Shaping a nanobody against a DUF5348 protein

Our target is a DUF5348 domain-containing protein from Bacillales. The site we are looking at spans several strands and their neighbouring loops, where hydrophobic side chains lie among polar and charged ones.

Here is the target: MRYAHVKELDRPLFELKDRIASVLDKVDHSYENIEYDRDNEEDVFLADEFRRIIDKLSQVENDLNYLKKPITEVGILHKNELGRYETENGTYFTSGSPIEAFIYDSWDENYRWVKSRIDHKNGDYYLYGHDDVKLGGLKVRIRG

And here is the starting nanobody: EVQLVESGGGLVQAGGSLRLSCVASGITVETALLAWYRQPPGNERDWVATIRGDKLHYADSVKGRFTVSRDNAKNTLYLQMNSLEPEDTATYYCWDAFNNIWGQGTLVTVSS

Modelled complex:
């Protein structure tokens, strides 16, 4: 049995996202909206278990929705006069700002896109999980 | 096919000047997202400057000494380097960020 190519996963995962959305709609995307009989021990058990499952499904939906967003900007970061990083179009980032960065991977000996965020510590900004990467000159993209 | 060809590197004394050229084909320098990088011997590539349209940005280490310009008729990007220091010794690269295409580089050596 061969394993699926990444391109073969796109349609199945986004079809699954739609089914997950249908389930989450039944509780208006809040696990607090599950109705159950408070005097029925099995209803209480299932309500607790389904809250955790619904929370996980919501996280999966969010991740798949993120990947479905189109890329709206590609740019190169520079440090502005306020000490924050921005693209040449003036889109700037604060701590926690999501970003995709085009960085060199020494294992692959090539550049690749990684999902990350801009964070702040010790008076300066850095790419989360890649604090050895210089932000000035970094090629980035933003999903809309 | 996108190609970038740098030239103008050489040996220069500290305090001197050089102008580097990057001749482009397959893209239009007026509308591209272009950058200069440099790689000092034994070190990683460092960002030098970015140009996109009329927007120019420089690394702090070169601000006030280096100037990026272009000649749209010749489809050529320039880097004017003044007040050169030995720390500026590097191979200088032109980069097309949209297509991820690098030139082959031109060596600049600044002697004390």
């Amino acid at each position: 049995m061969r394993y699926a190519h990444v391109k073969e996963l796109d349609r199945p995962l986004f079809e699954l996202k739609d089914r997950i959305a249908s389930v989450l709609d039944k509780v208006d995307h809040s696990y607090e909206n599950i109705e159950y009989d408070r005097d029925n021990e099995e209803d209480v058990f299932l309500a607790d278990e389904f809250r955790r499952i619904i929370d996980k499904l919501s996280q999966v939906e969010n991740d798949l929705n993120y990947l479905k967003k189109p890329i709206t900007e590609v740019g190169i970061l520079h440090k502005n006069e306020l000490g924050r990083y921005e693209t040449e179009n003036g889109t700037y980032f604060t701590s926690g700002s999501p970003i995709e960065a085009f960085i060199y991977d020494s294992w692959d000996e090539n550049y690749r896109w990684v999902k990350s965020r801009i964070d702040h510590k010790n008076g300066d900004y850095y790419l989360y999980g890649h604090d050895d990467v210089k932000l000035g000159g970094l090629k980035v993209r933003i999903r809309g | 096919e996108v190609q970038l060809v740098e030239s103008g590197g050489g040996l220069v004394q500290a305090g001197g000047s050089l102008r580097l050229s990057c001749v482009a084909s397959g893209i239009t320098v007026e509308t591209a997202l272009l950058a200069w990088y440099r790689q000092p011997p034994g070190n990683e590539r460092d960002w030098v400057a970015t140009i996109r349209g009329d927007k120019l940005h420089y690394a702090d280490s070169v601000k006030g000494r280096f100037t990026v310009s272009r000649d749209n008729a010749k489809n050529t990007l320039y880097l004017q380097m003044n007040s050169l220091e030995p720390e500026d010794t590097a191979t200088y690269y032109c980069w097309d960020a949209f297509n991820n295409i690098w030139g082959q580089g031109t060596l600049v050596t600044v002697s004390s």

The structures are computed, as is every verdict on whether binding rises, falls or holds; nothing is measured. Residues are numbered sequentially along each chain, without an antibody numbering scheme. Each variant is built on the best design so far, which we'll call the current lead.

We begin in the binder's CDR3 with N100R. The predicted interaction loses a great deal of strength against the current lead. Asn100 rests against the target's Phe102, and with arginine there, the binder cannot be placed with confidence. The longer, positive side chain may fit poorly beside that ring and the target's nearby Lys139. Asparagine stays.

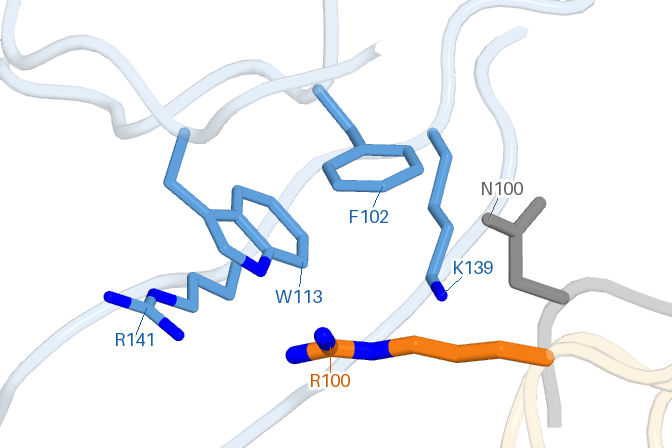
N100R, with the old side chain in gray, the new one in orange, and target residues Phe102, Trp113, Lys139 and Arg141 in blue. Throughout, dashed lines are the polar contacts of just the one model drawn; the description keeps to bonds found in a majority of the models.

In the R52L variant, in CDR2, the binder's modelled hold on the target is essentially unchanged. Arg52 hydrogen-bonds to the backbone of the target's Val74 and lies against its Glu88, forming a salt bridge. Leucine keeps only the packing, while the binder's Thr50 also comes to touch Glu88. The polar links may be worth little overall, as often happens where water competes for them. With no gain, we keep arginine.

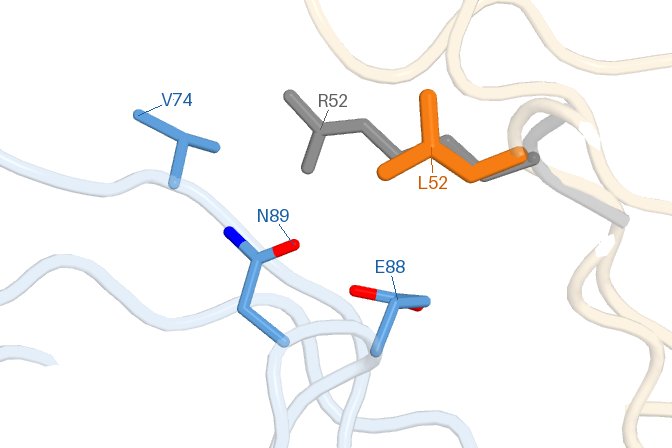
R52L beside the target's Val74, Glu88 and Asn89.

The computed outcome for T28S in CDR1, compared with the current lead, is a wash. Neither threonine nor serine makes lasting contact with the target, which probably explains why the missing methyl group matters so little. The lead stands.

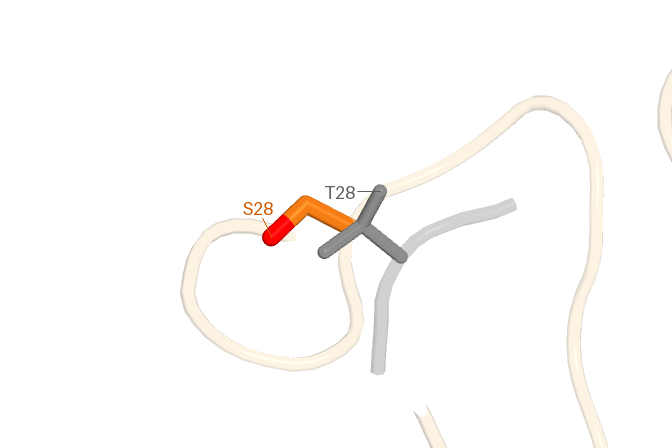
T28S, with no target residue near enough to draw.

Engineered into the current lead's CDR2, H57Y roughly preserves predicted binding. The binder's His57 hydrogen-bonds to the target's His78 and sits against both that residue and Glu88. Tyrosine drops the hydrogen bond but covers the same neighbours, suggesting that ring packing is the main job here. We continue with histidine.

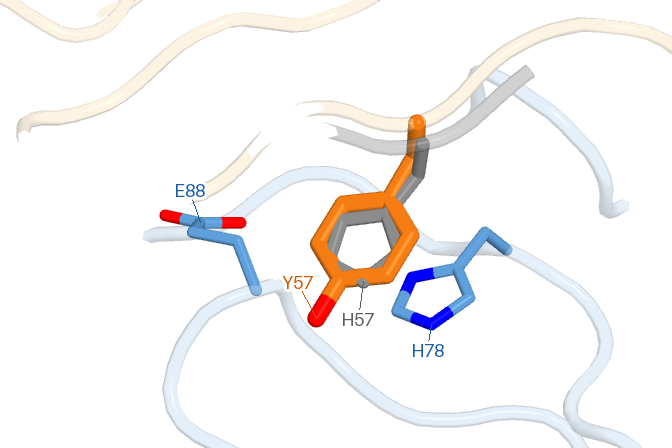
H57Y with the target's His78 and Glu88.

For this binder, L33N in CDR1 is predicted to hinder binding severely. Leu33 nestles against the target's Gly75, Ile76 and Glu88, whereas the asparagine variant yields no reliable bound arrangement. Asparagine is similar in size but polar, and its amide would presumably give up water without finding good partners. Leucine remains.

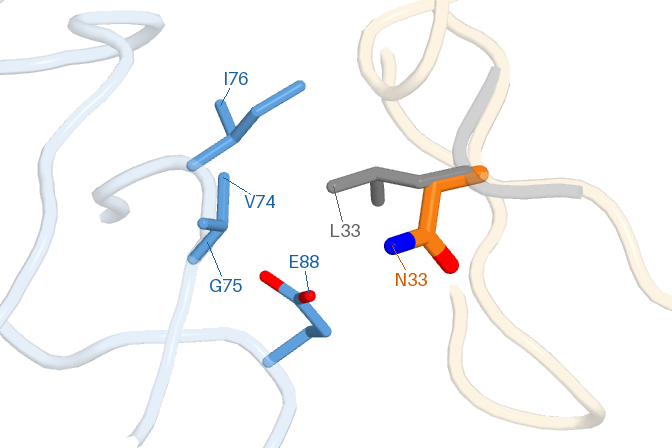
L33N laid onto the earlier design's pose, with the target's Val74, Gly75, Ile76 and Glu88.

Now take W95T, in CDR3. The modelled interaction gains strength over the current lead. Trp95 leans on the target's Ile76 and Lys139, while threonine has no steady contact at all, so the contacts alone don't explain this. Perhaps the bulky indole crowds the interface. We carry W95T forward as the new lead.

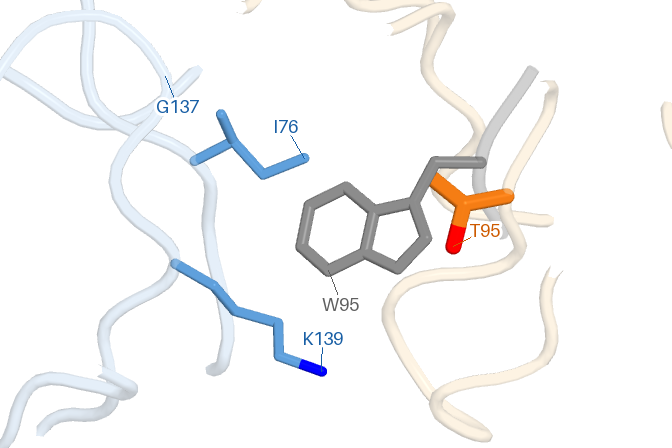
W95T near the target's Ile76, Gly137 and Lys139.

In the R52P variant, back in CDR2, the expected hold on the target is far weaker. Proline still touches the target's Glu88 but loses the salt bridge and the hydrogen bond to Val74. Leucine gave those up harmlessly, so look at the neighbours: the binder's Leu33 and Trp47 come away from the target's Ile76, and His57 from Glu88. Proline's constrained backbone plausibly distorts the loop and shifts the surrounding surface. We set it aside.

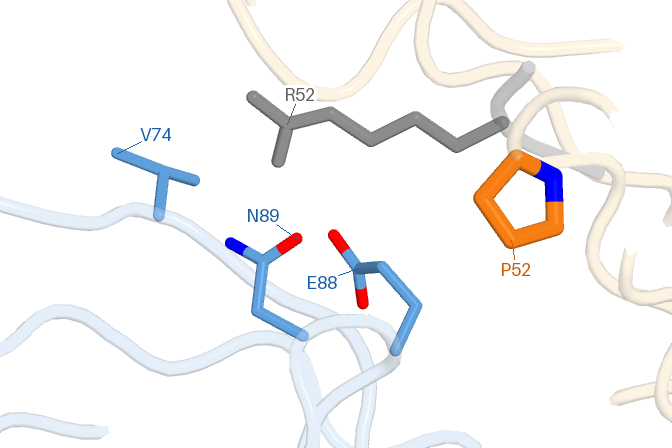
R52P with the target's Val74, Glu88 and Asn89.

For T31E in CDR1, the predicted result against the current lead is a draw. Neither side chain engages the target steadily, so the added negative charge probably faces solvent. Threonine is retained.

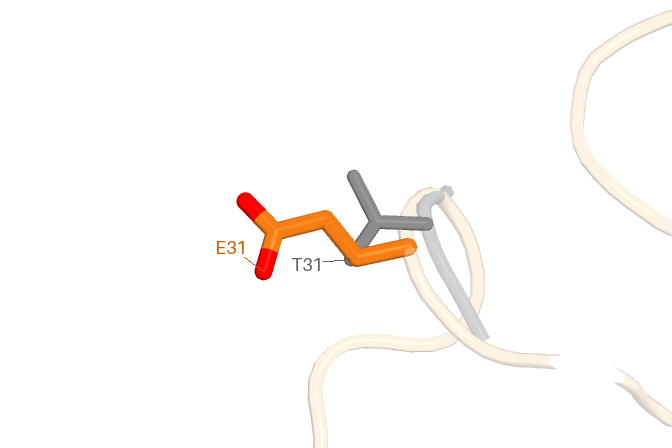
T31E, with no target residue within drawing range.

Built into the current lead, L33V sharply loosens predicted binding. Leucine's fit against the target's Gly75, Ile76 and Glu88 gives way to a complex too uncertain to interpret. Valine is hydrophobic too, but it is shorter and branches closer to the backbone, so greasiness alone seems insufficient. The substitution is dropped.

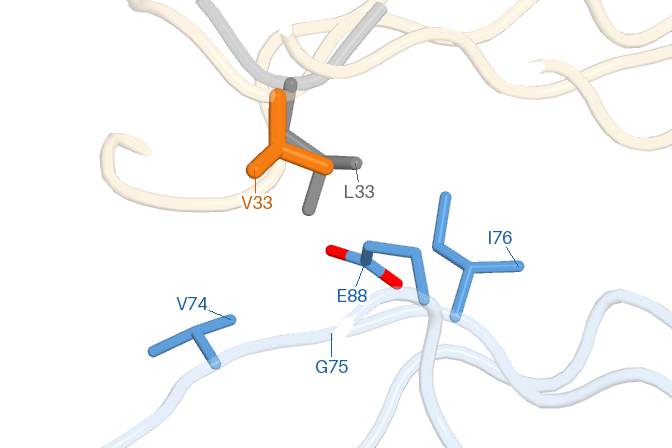
L33V facing the target's Val74, Gly75, Ile76 and Glu88.

The CDR2 substitution L56K is about binding-neutral in the calculation. Its neighbours in the binder, Lys55 and His57, both reach the target, but neither leucine nor lysine at 56 does so consistently. Belonging to a binding loop doesn't necessarily put a side chain in the interface. The lead is unchanged.

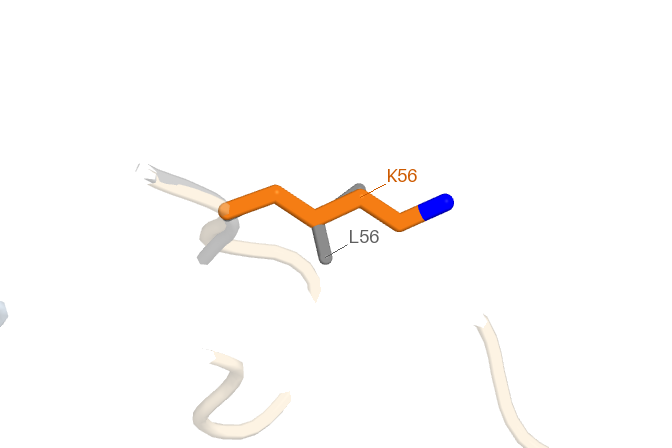
L56K, with no target residue close enough to show.

With L33I, the computed interaction is much weaker than the current lead's. Isoleucine has exactly the same atoms as leucine, yet where leucine meets the target's Gly75, Ile76 and Glu88, this variant has no convincing placement. Only the branch point has moved, which suggests that this patch selects for shape. We stay with leucine.

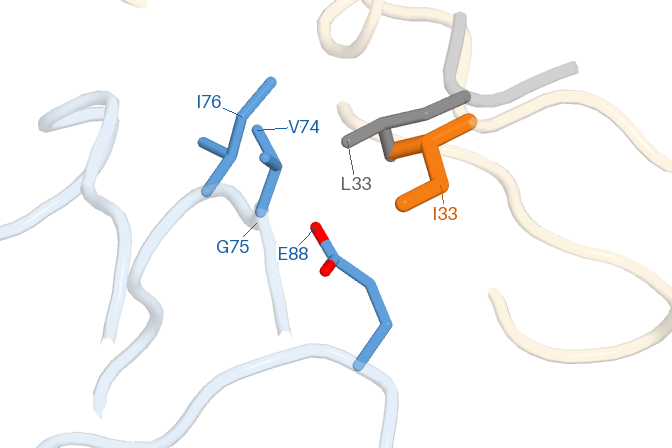
L33I alongside the target's Val74, Gly75, Ile76 and Glu88.

In the R52Y variant, the binder's predicted grip is about the same. Tyrosine lies against the target's Glu88 without arginine's salt bridge or hydrogen bond. The binder's Thr50 trades contact with Ile76 for Glu88, its His57 leaves Glu88, and its Ala97 loses a backbone hydrogen bond to the target's Lys139. The contacts don't show why these losses cost so little, though the broad ring may compensate. Arginine stays in the lead.

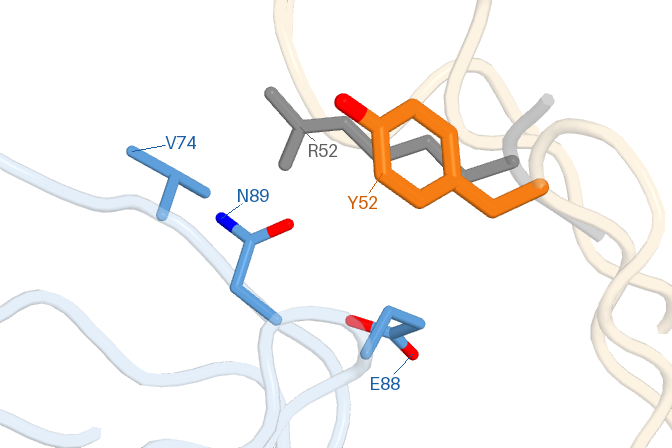
R52Y next to the target's Val74, Glu88 and Asn89.

The modelled outcome for L33G, set against the current lead, is a large loss. Glycine removes the side chain that covered the target's Gly75, Ile76 and Glu88, and no trustworthy complex emerges. It likely leaves a gap and makes the backbone more flexible. We don't keep it.

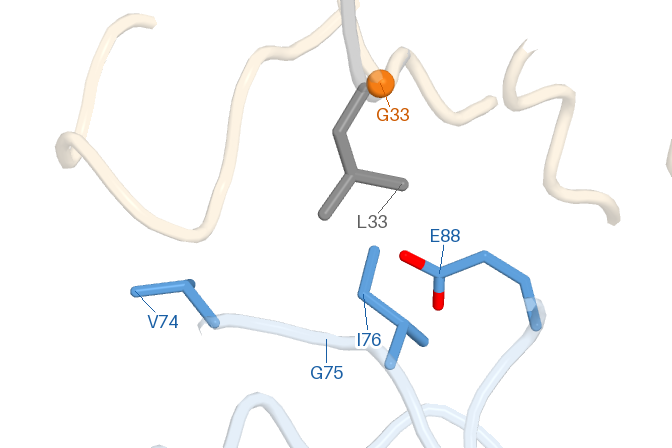
L33G laid onto the earlier design's pose, near the target's Val74, Gly75, Ile76 and Glu88.

Introduced into the current lead, R52E greatly weakens expected binding. Arginine paired with the target's Glu88 and reached the Val74 backbone; with glutamate, the binder's position becomes uncertain. Since uncharged leucine and tyrosine are tolerated, the likely trouble is placing a negative charge next to Glu88. The lead holds.

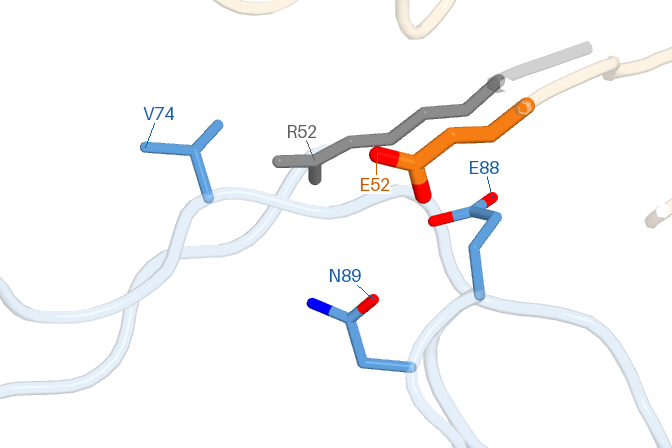
R52E among the target's Val74, Glu88 and Asn89.

At the end of CDR1, A35M is predicted to hinder binding badly. Ala35 only grazes the target's Ile76, and the methionine variant has no dependable docking geometry. A light contact need not mean spare room, and methionine is probably too long for this space. Alanine is kept.

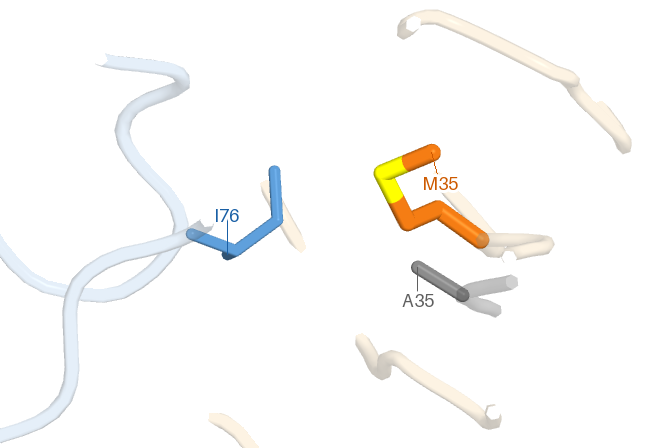
A35M with the target's Ile76.

Returning to CDR3, we have T95Y, whose computed interaction gains strength over the current lead. Threonine had no lasting contact, while tyrosine both lies along the target's Lys139 and hydrogen-bonds to it. Lysine offers a hydrocarbon stem and a charged tip, a good match for a ring bearing a hydroxyl. Being slimmer than the original tryptophan, tyrosine may restore contact without crowding. We adopt it.

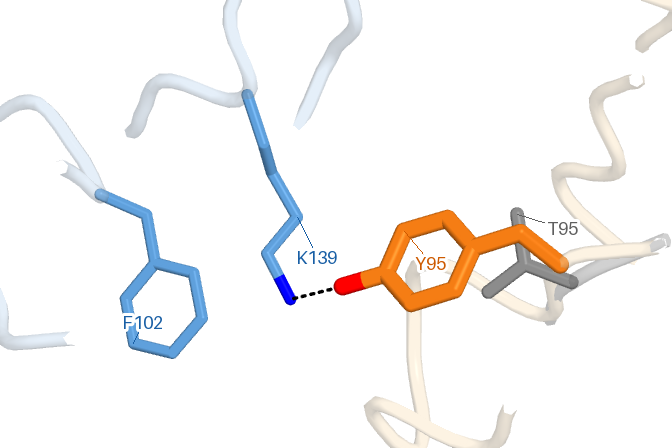
T95Y beside the target's Phe102 and Lys139.

That variant is the best design overall. The two accepted steps, W95T and then T95Y, amount to the single substitution W95Y. Its predicted binding is far better than that of the starting nanobody, although the modelled interface carries only moderate confidence.

Here is the final sequence: EVQLVESGGGLVQAGGSLRLSCVASGITVETALLAWYRQPPGNERDWVATIRGDKLHYADSVKGRFTVSRDNAKNTLYLQMNSLEPEDTATYYCYDAFNNIWGQGTLVTVSS

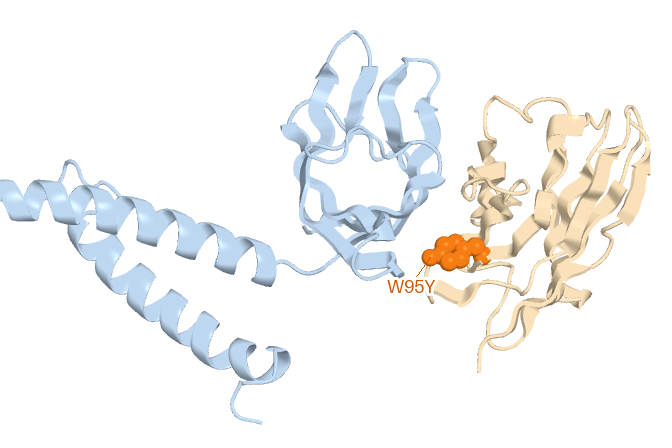
The whole final complex, with the target in pale blue, the binder in pale orange and the substituted Tyr95 side chain as orange spheres.

So what does this target want? The predictions favor leucine at binder position 33, fitted against the target's Gly75, Ile76 and Glu88, and tyrosine at 95 to engage its Lys139. At 52 they favor a sizeable side chain that can lie against Glu88, with arginine, leucine and tyrosine about equal. At 57, either histidine or tyrosine serves against the target's His78. Positions 28, 31 and 56 accept the substitutions tried but gain nothing from them.

The modelled interface also uses the binder's framework: Trp47 covers the target's Ile76, His78, Gly136 and Gly137, Tyr37 hydrogen-bonds to the Gly137 backbone, and Asp46 pairs with Lys134. The binder's Thr50, Lys55, Ala97 and Phe98 add further contacts, but none of these supporting positions was varied.

As for what to avoid, the predictions argue against polar, shorter or differently branched residues at 33, proline or glutamate at 52, methionine in place of the small Ala35, and arginine in place of the compact Asn100 beside the target's Phe102.